# A nanobody against a VOC domain-containing protein

The target is a VOC domain-containing protein from Alphaproteobacteria.

Target sequence: MHLRLELFVDDVPRSLAFYVDVLGFAVAAEGEGDYVQLHRGAAVLSLNRREGLPDDHPVQAAPGIPLGKGIEIVLQVDDIVRLHESVRASGWPLAAPLMRRPWDCADFRLVDPDGYYLRLTD

Starting nanobody, numbered sequentially along the chain: DVQLVESGGGLVNPGGSLRLSCAASGRTFSDLAMGWFRQAPGKEREFVVAIYADGGTYDAVSLEGRFTISRDNAKNTVYLQINSLRPEDTAVYYCASARDRPGYDVDLEGDFDYWGQGTLVTVSS

Predicted structure:
């Protein structure tokens, strides 16, 4: 079994720029409309327009209310120091800096353009 | 409610060391995670180091391990030991507390509910 996430976003080009230019994802496929599938290693994310969801869709909320509030997206990476420096160089704000934890790992936190919460960890 | 009072700031020479203290009062100190943040002139406040209720510590990797936190639960006090001081360490240092709930990390500045007034550390250049 493999996991894939689909993120519903307000502006697919804006989200695409974040995942490609800040986090180094690559485009794997493009679908109809603004649908885009991204990958980096084993991580697979899809982006699609939030506006296309019906009002009563299970993942939809009222306009202006951020989606995905029950989820923390954890991305495990091989070289967290290098990724952290790349993200800092991009100018994207960190939600939390790179920290060394007492359980012998390091992580930092990002919020994507739509408010999706990310933990980058080794 | 938790009240936090920092002390021990002052003027120090480069390469020196300084120990800051933070006295806590109010709720049960032994259930709190405690942290140190700093704000240099013209910069945003940044995380330095923190300690969980169980004594596990975590720190900002960029500060190269020069900042060590400890706690004394009998005195309701946390300490910040700052070694190898540099002019860039000049800042107001803030003590902060957060609830330490098993299974939940303390990650964000906003996770810290109560803050001290800060103590100024000046490293001569």
């Amino acid at each position: 079994m493999h996991l894939r996430l689909e993120l519903f976003v307000d502006d697919v080009p804006r989200s695409l720029a974040f995942y490609v230019d800040v986090l180094g994802f690559a485009v794997a496929a493009e679908g109809e409309g603004d649908y885009v599938q991204l990958h980096r290693g084993a991580a697979v994310l899809s982006l699609n327009r939030r506006e296309g969801l019906p009002d009563d869709h299970p993942v939809q909320a009222a306009p202006g209310i951020p989606l995905g509030k029950g989820i923390e997206i954890v991305l495990q990476v091989d070289d967290i120091v290098r990724l952290h420096e790349s993200v800092r160089a991009s100018g994207w704000p960190l939600a939390a800096p790179l920290m060394r934890r007492p359980w012998d790992c390091a992580d930092f936190r990002l919020v994507d353009p739509d408010g999706y919460y990310l933990r980058l960890t080794d | 409610d938790v009240q936090l009072v920092e002390s021990g700031g002052g003027l120090v020479n480069p390469g020196g060391s300084l120990r800051l203290s933070c006295a806590a009062s109010g709720r049960t100190f032994s259930d709190l995670a405690m942290g140190w943040f700093r704000q240099a002139p013209g910069k945003e406040r940044e995380f330095v180091v923190a300690i969980y209720a169980d004594g596990g510590t975590y720190d900002a990797v960029s500060l190269e391990g020069r900042f060590t936190i400890s706690r004394d639960n009998a005195k309701n006090t946390v300490y910040l030991q700052i070694n190898s001081l540099r002019p860039e360490d000049t800042a107001v240092y803030y003590c902060a507390s957060a609830r330490d709930r098993p299974g939940y990390d303390v990650d964000l500045e906003g996770d810290f509910d109560y803050w001290g007034q800060g103590t100024l550390v000046t490293v001569s250049s």

All structures and effects here come from a model, so they are predictions that no experiment has checked.

## CDR2 and CDR3 at the target's arginines

The first mutant combines Y58→M and D107→Y. The binder's Y58 rests on the target's M99 and R101, while its D107 forms salt bridges with R101 and R109. This mutant should bind less avidly than the starting design, which remains the incumbent. Both new side chains only graze the target, and the binder's Y52 and V106 lose their hydrogen bonds to R101. Lost charge pairing and lost ring packing could both contribute.

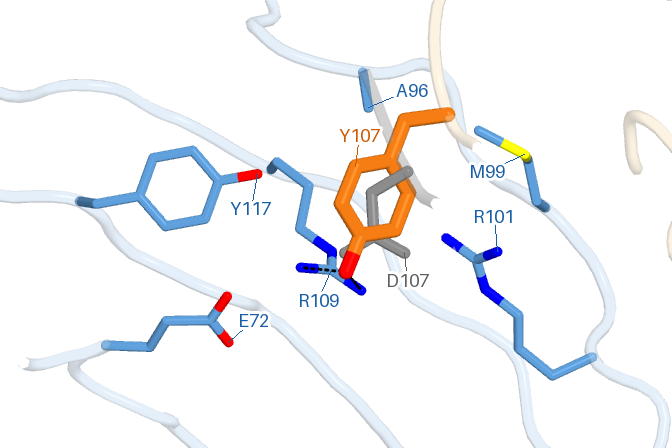
D107→Y near the target's M99, R101 and R109, with the old side chain gray, the new one orange and target residues blue. Here and below, any dashes link polar atoms that lie close in one sampled model; the description keeps to bonds found in a majority of the models.

Next come Y52→E and L108→G. The binder's Y52 hydrogen-bonds to the target's R101 and lies against P102 and W103; its L108 covers A95, R109 and Y117. With these changes, the binder is predicted to hold the target less firmly. E52 finds no lasting partner and G108 merely brushes M99, so the pair probably gives up too much buried surface.

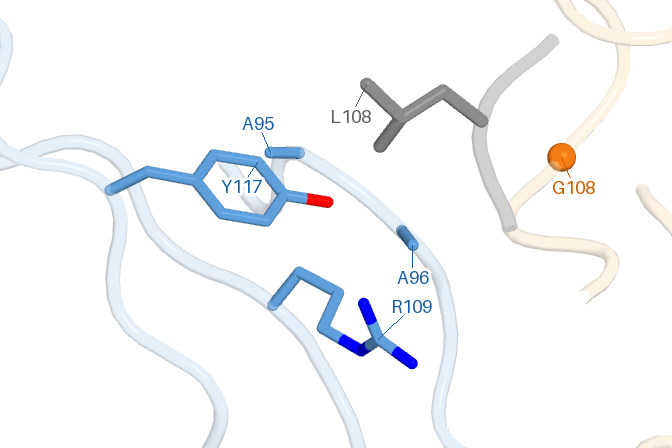
L108→G with the target's A95, A96, R109 and Y117.

Another mutant carries G56→D, where the glycine skims the target's P102, and D107→E, at the aspartate bridging R101 and R109. The predicted verdict is an improved binder, and both changes enter the incumbent. D56 now packs against P102. E107 keeps the R109 salt bridge, gives up the one to R101 and hydrogen-bonds to the target's Y117, despite lying near the like-charged E72. Glutamate's extra reach may help, but the credit belongs to the pair.

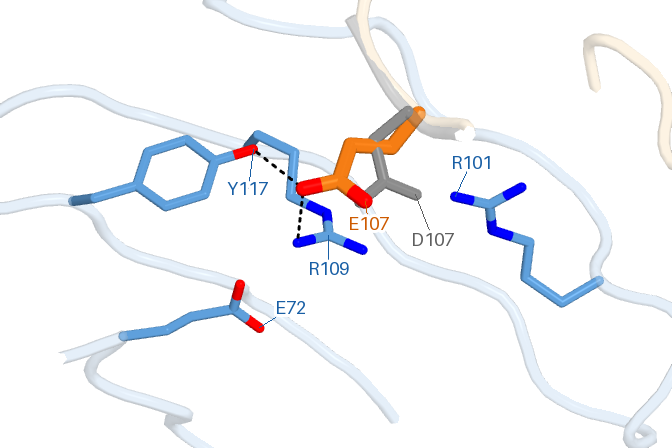
D107→E among the target's E72, R101, R109 and Y117.

D105→E and E107→D trade the lengths of two CDR3 acids. The binder's D105 touches the target's W103 and pairs with R109, while its E107 engages R109 and Y117. Introduced together, the changes compromise the predicted affinity. Aspartate at 107 regains R101 but loses the Y117 hydrogen bond. E105 adds a salt bridge to the target's R119, yet approaches the target's own D107. That repulsion or the missing hydrogen bond may outweigh the added bridges.

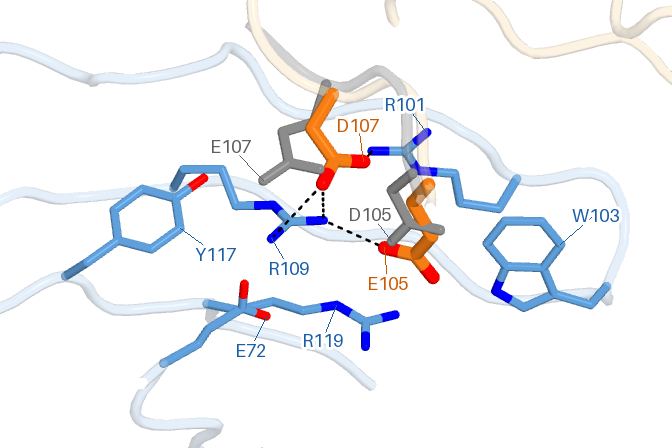
E107→D and D105→E with the target's E72, R101, W103, R109, Y117 and R119.

## CDR2 along the target's M99 to W103

Y52→M and D56→F alter two binder residues that meet the target's P102, with Y52 also contacting R101 and W103. Computationally, this mutant binds far less favorably than the incumbent. The model cannot place it reliably, so any reason is a guess: methionine cannot reproduce tyrosine's hydrogen bond, and phenylalanine may be too bulky at 56.

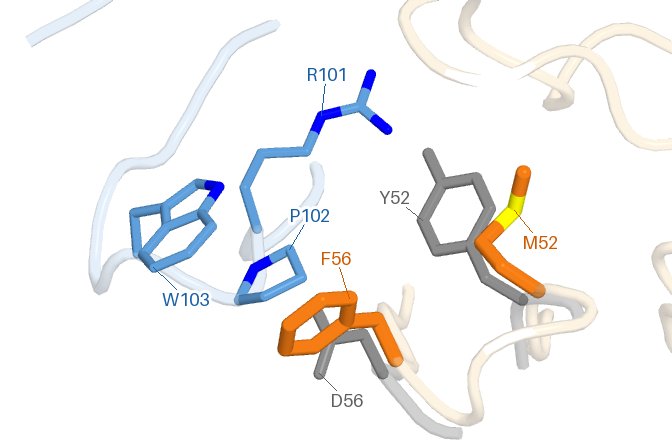
Y52→M and D56→F beside the target's R101, P102 and W103.

Y58→D puts an acid in place of the ring lying on the target's M99 and R101. If it is introduced, binding is expected to weaken sharply. D58 still touches both residues and even forms a salt bridge with R101, as does the binder's E107, though its Y52 leaves W103. An exposed charge pair seems a poor substitute for a broad aromatic face against methionine and arginine.

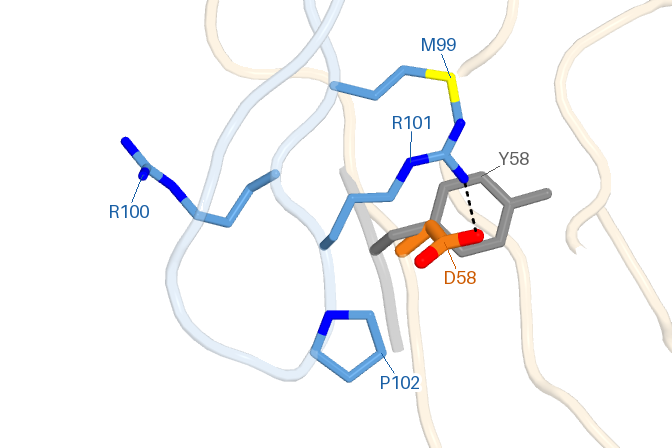
Y58→D with the target's M99, R100, R101 and P102.

## CDR3 beside the target's R109 and Y117

E107→R reverses the charge of the binder residue that pairs with the target's R109 and hydrogen-bonds to Y117. The mutant should bind far less avidly than the incumbent. No trustworthy complex emerges. Arginine might have suited the target's nearby E72, but repulsion from R101 and R109 plausibly matters more.

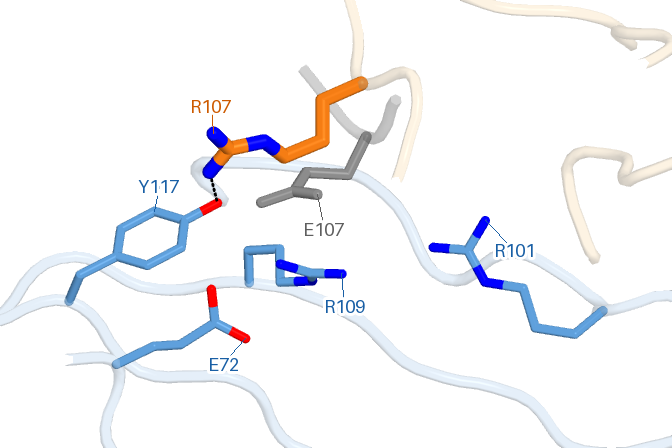
E107→R among the target's E72, R101, R109 and Y117.

E107→G removes that same side chain from between the target's R109 and Y117. With glycine here, the binder is modelled to hold the target much less firmly. Its placement is again uncertain. Since glycine adds neither bulk nor positive charge, the glutamate's own interactions probably matter, although a floppier loop could also contribute.

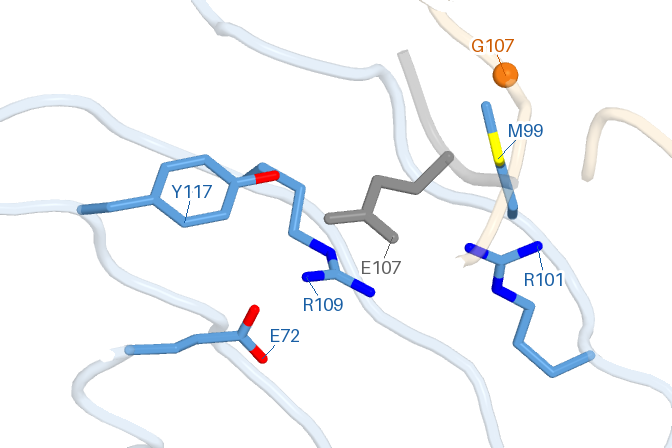
E107→G, laid onto the incumbent's pose, with the target's E72, M99, R101, R109 and Y117.

L108→P changes the neighboring leucine, which sits against the target's A95 and Y117. The computed verdict is a severely impaired binder. Proline contacts M99 instead. The binder's V106 loses its backbone hydrogen bond to R101, and its E107 gains a bridge to R101 but stops packing against R109. Proline's constrained backbone likely reshapes the loop while leaving the leucine's patch uncovered.

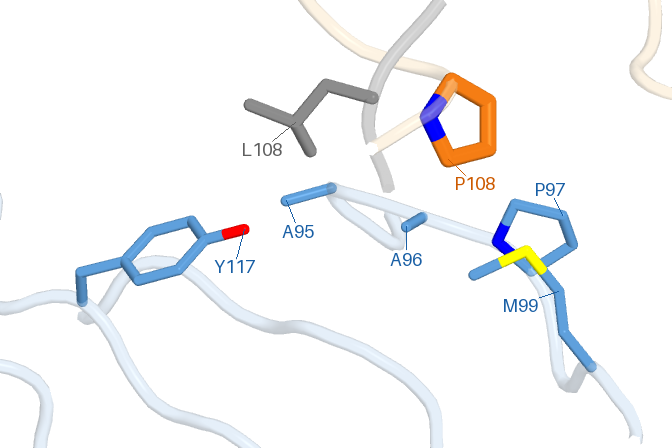
L108→P with the target's A95, A96, P97, M99 and Y117.

## Both loops around the target's R101

T57→L and E107→Y replace a threonine in light contact with the target's R100, R101 and P102, and the glutamate engaging R109 and Y117. Together they give a predicted affinity that is badly compromised. The model settles on no dependable arrangement. Losing the acid could be explanation enough, so leucine's own effect remains unknown.

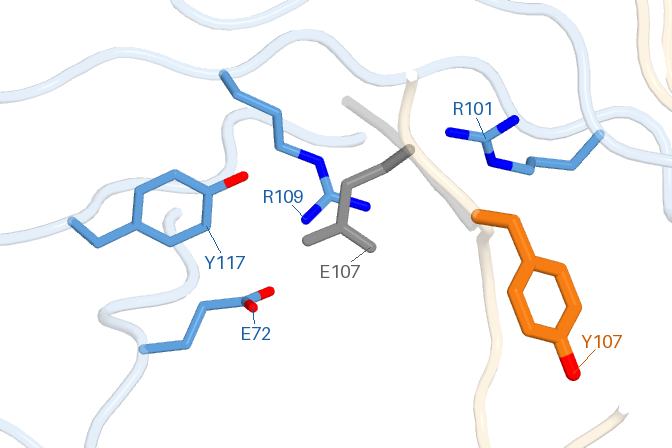
E107→Y with the target's E72, R101, R109 and Y117.

Y58→D returns alongside E107→P, replacing the ring on the target's M99 and R101 and the acid at R109 and Y117. In the computation, the mutant compares very unfavorably with the incumbent. D58 pairs with R101 and P107 touches M99, while the binder's Y52 leaves P102 and W103 and its V106 loses the bond to R101. Y58→D fares badly even alone, so proline's share is unclear.

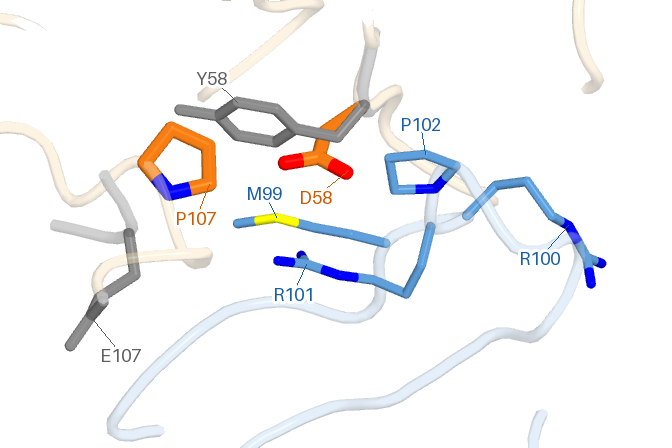
E107→P and Y58→D near the target's M99, R100, R101 and P102, with the old binder laid onto the new pose.

E107→W offers a large aromatic group where the glutamate meets the target's R109 and Y117. If this change is made, predicted binding falls steeply. Tryptophan makes no persistent contact, and the binder again loses Y52's packing and V106's backbone bond. A ring can stack on arginine, but this site appears to need a carboxylate.

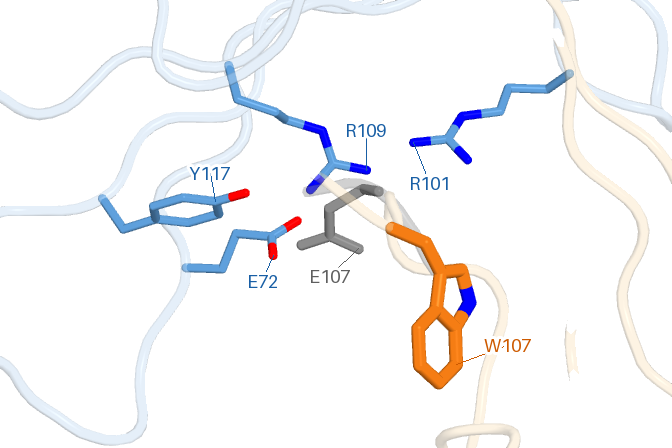
E107→W among the target's E72, R101, R109 and Y117.

## CDR2 over the target's M99, R100 and R101

Y58→F removes just the hydroxyl from the ring covering the target's M99 and R101. This mutant should bind more avidly than the incumbent, and it takes over that role. F58 keeps both contacts, while the binder loses Y52's packing on W103 and D105's salt bridge to R109. The contacts do not explain the gain, though a ring without an unpaired hydroxyl may be easier to bury.

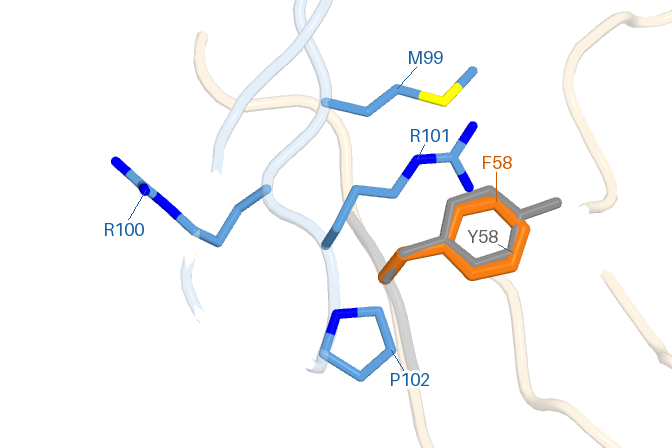
Y58→F with the target's M99, R100, R101 and P102.

F58→Q and D105→L change that ring on the target's M99 and R101 and the aspartate against W103. With both, the binder is expected to hold the target far less firmly. Q58 hydrogen-bonds to R101 but leaves M99, and L105 packs against R101 and W103. The binder's F47 also loses P97, and its V106 loses the bond to R101. The missing ring is a likely cause, though neither change is isolated.

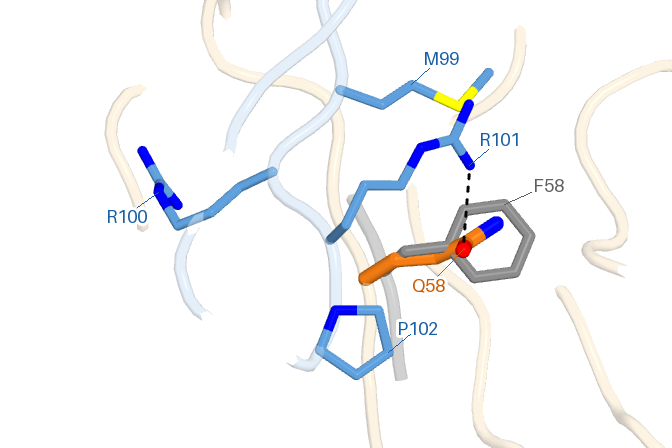
F58→Q with the target's M99, R100, R101 and P102.

F58→S and E107→D shorten the side chains that reach the target's M99 and R101, and its R109 and Y117, respectively. The modelled verdict is a greatly impaired binder. No credible docking is found. Serine probably cannot cover the ring's patch, and aspartate may fall short of Y117.

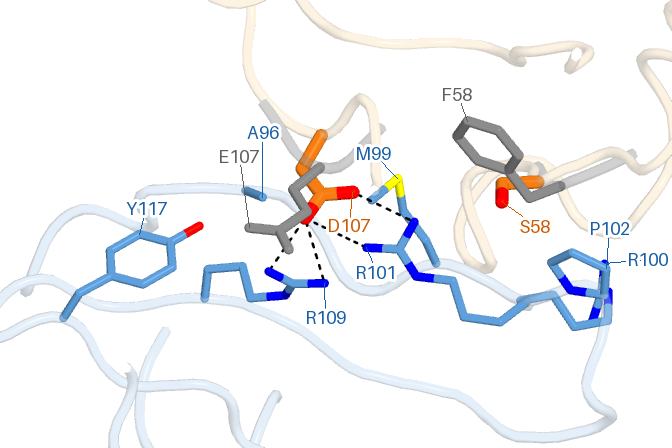
E107→D and F58→S with the target's M99, R101, R109 and Y117.

T57→G and D59→F alter the ring's two neighbors. The binder's T57 grazes the target's R100, R101 and P102, and its D59 makes a backbone-to-backbone hydrogen bond with R100. With these changes the predicted affinity is roughly conserved, and the incumbent stays. G57 remains in light contact, while F59 keeps the bond and adds packing on R100. A main-chain bond can survive a new side chain, which may explain the tolerance.

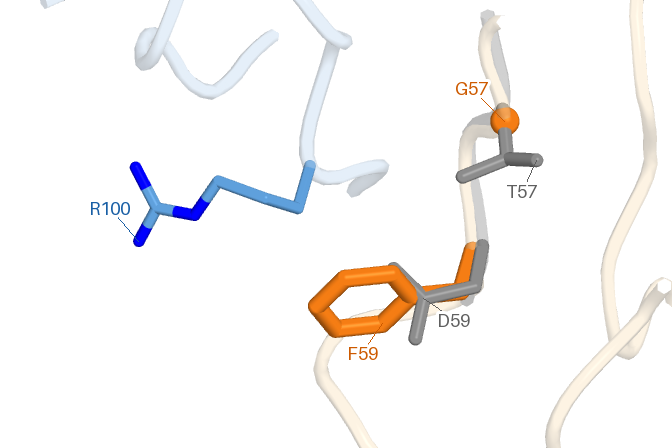
D59→F and T57→G beside the target's R100.

## What the target wants

The best design carries G56→D, Y58→F and D107→E. It is predicted to bind better than the starting nanobody, with a confidently modelled interface.

Its sequence: DVQLVESGGGLVNPGGSLRLSCAASGRTFSDLAMGWFRQAPGKEREFVVAIYADGDTFDAVSLEGRFTISRDNAKNTVYLQINSLRPEDTAVYYCASARDRPGYDVELEGDFDYWGQGTLVTVSS

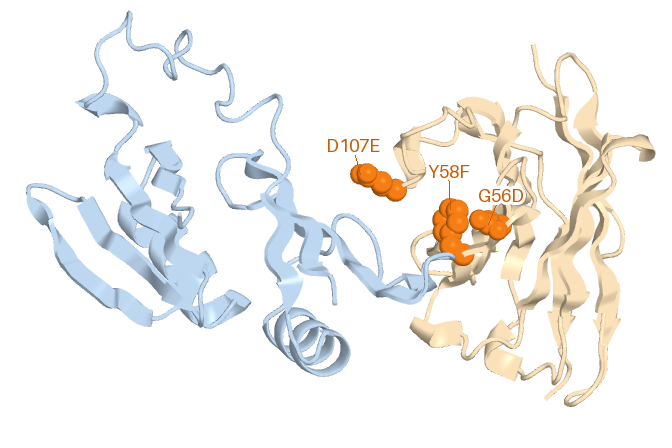
The final complex, with the target pale blue, the binder pale orange and the side chains changed from the start as orange spheres.

The predictions favor an aromatic ring at binder position 58, with phenylalanine preferred, over the target's M99 and R101. They favor an acid at 107, where glutamate reaches both R109 and Y117, and leucine at 108 against A95 and Y117. Aspartate fits at 56 beside P102, although its benefit is seen only together with E107.

The binder's F47 and V61 supply nonpolar packing along the target's P97 to R100, and its D105 rests against W103. Backbone hydrogen bonds join the binder's D59, V61 and V106 to the target's R100, L98 and R101, respectively. Positions 57 and 59 look tolerant, on the evidence of one double mutant. Y52 seems prudent to keep, though it is replaced only in pairs and is not among the final design's main contacts.

The predictions argue against small or polar replacements for the ring at 58, basic or aromatic residues or glycine at 107, and proline at 108. An added salt bridge is no guarantee of progress here, as several mutants gain one and are still predicted to bind less well.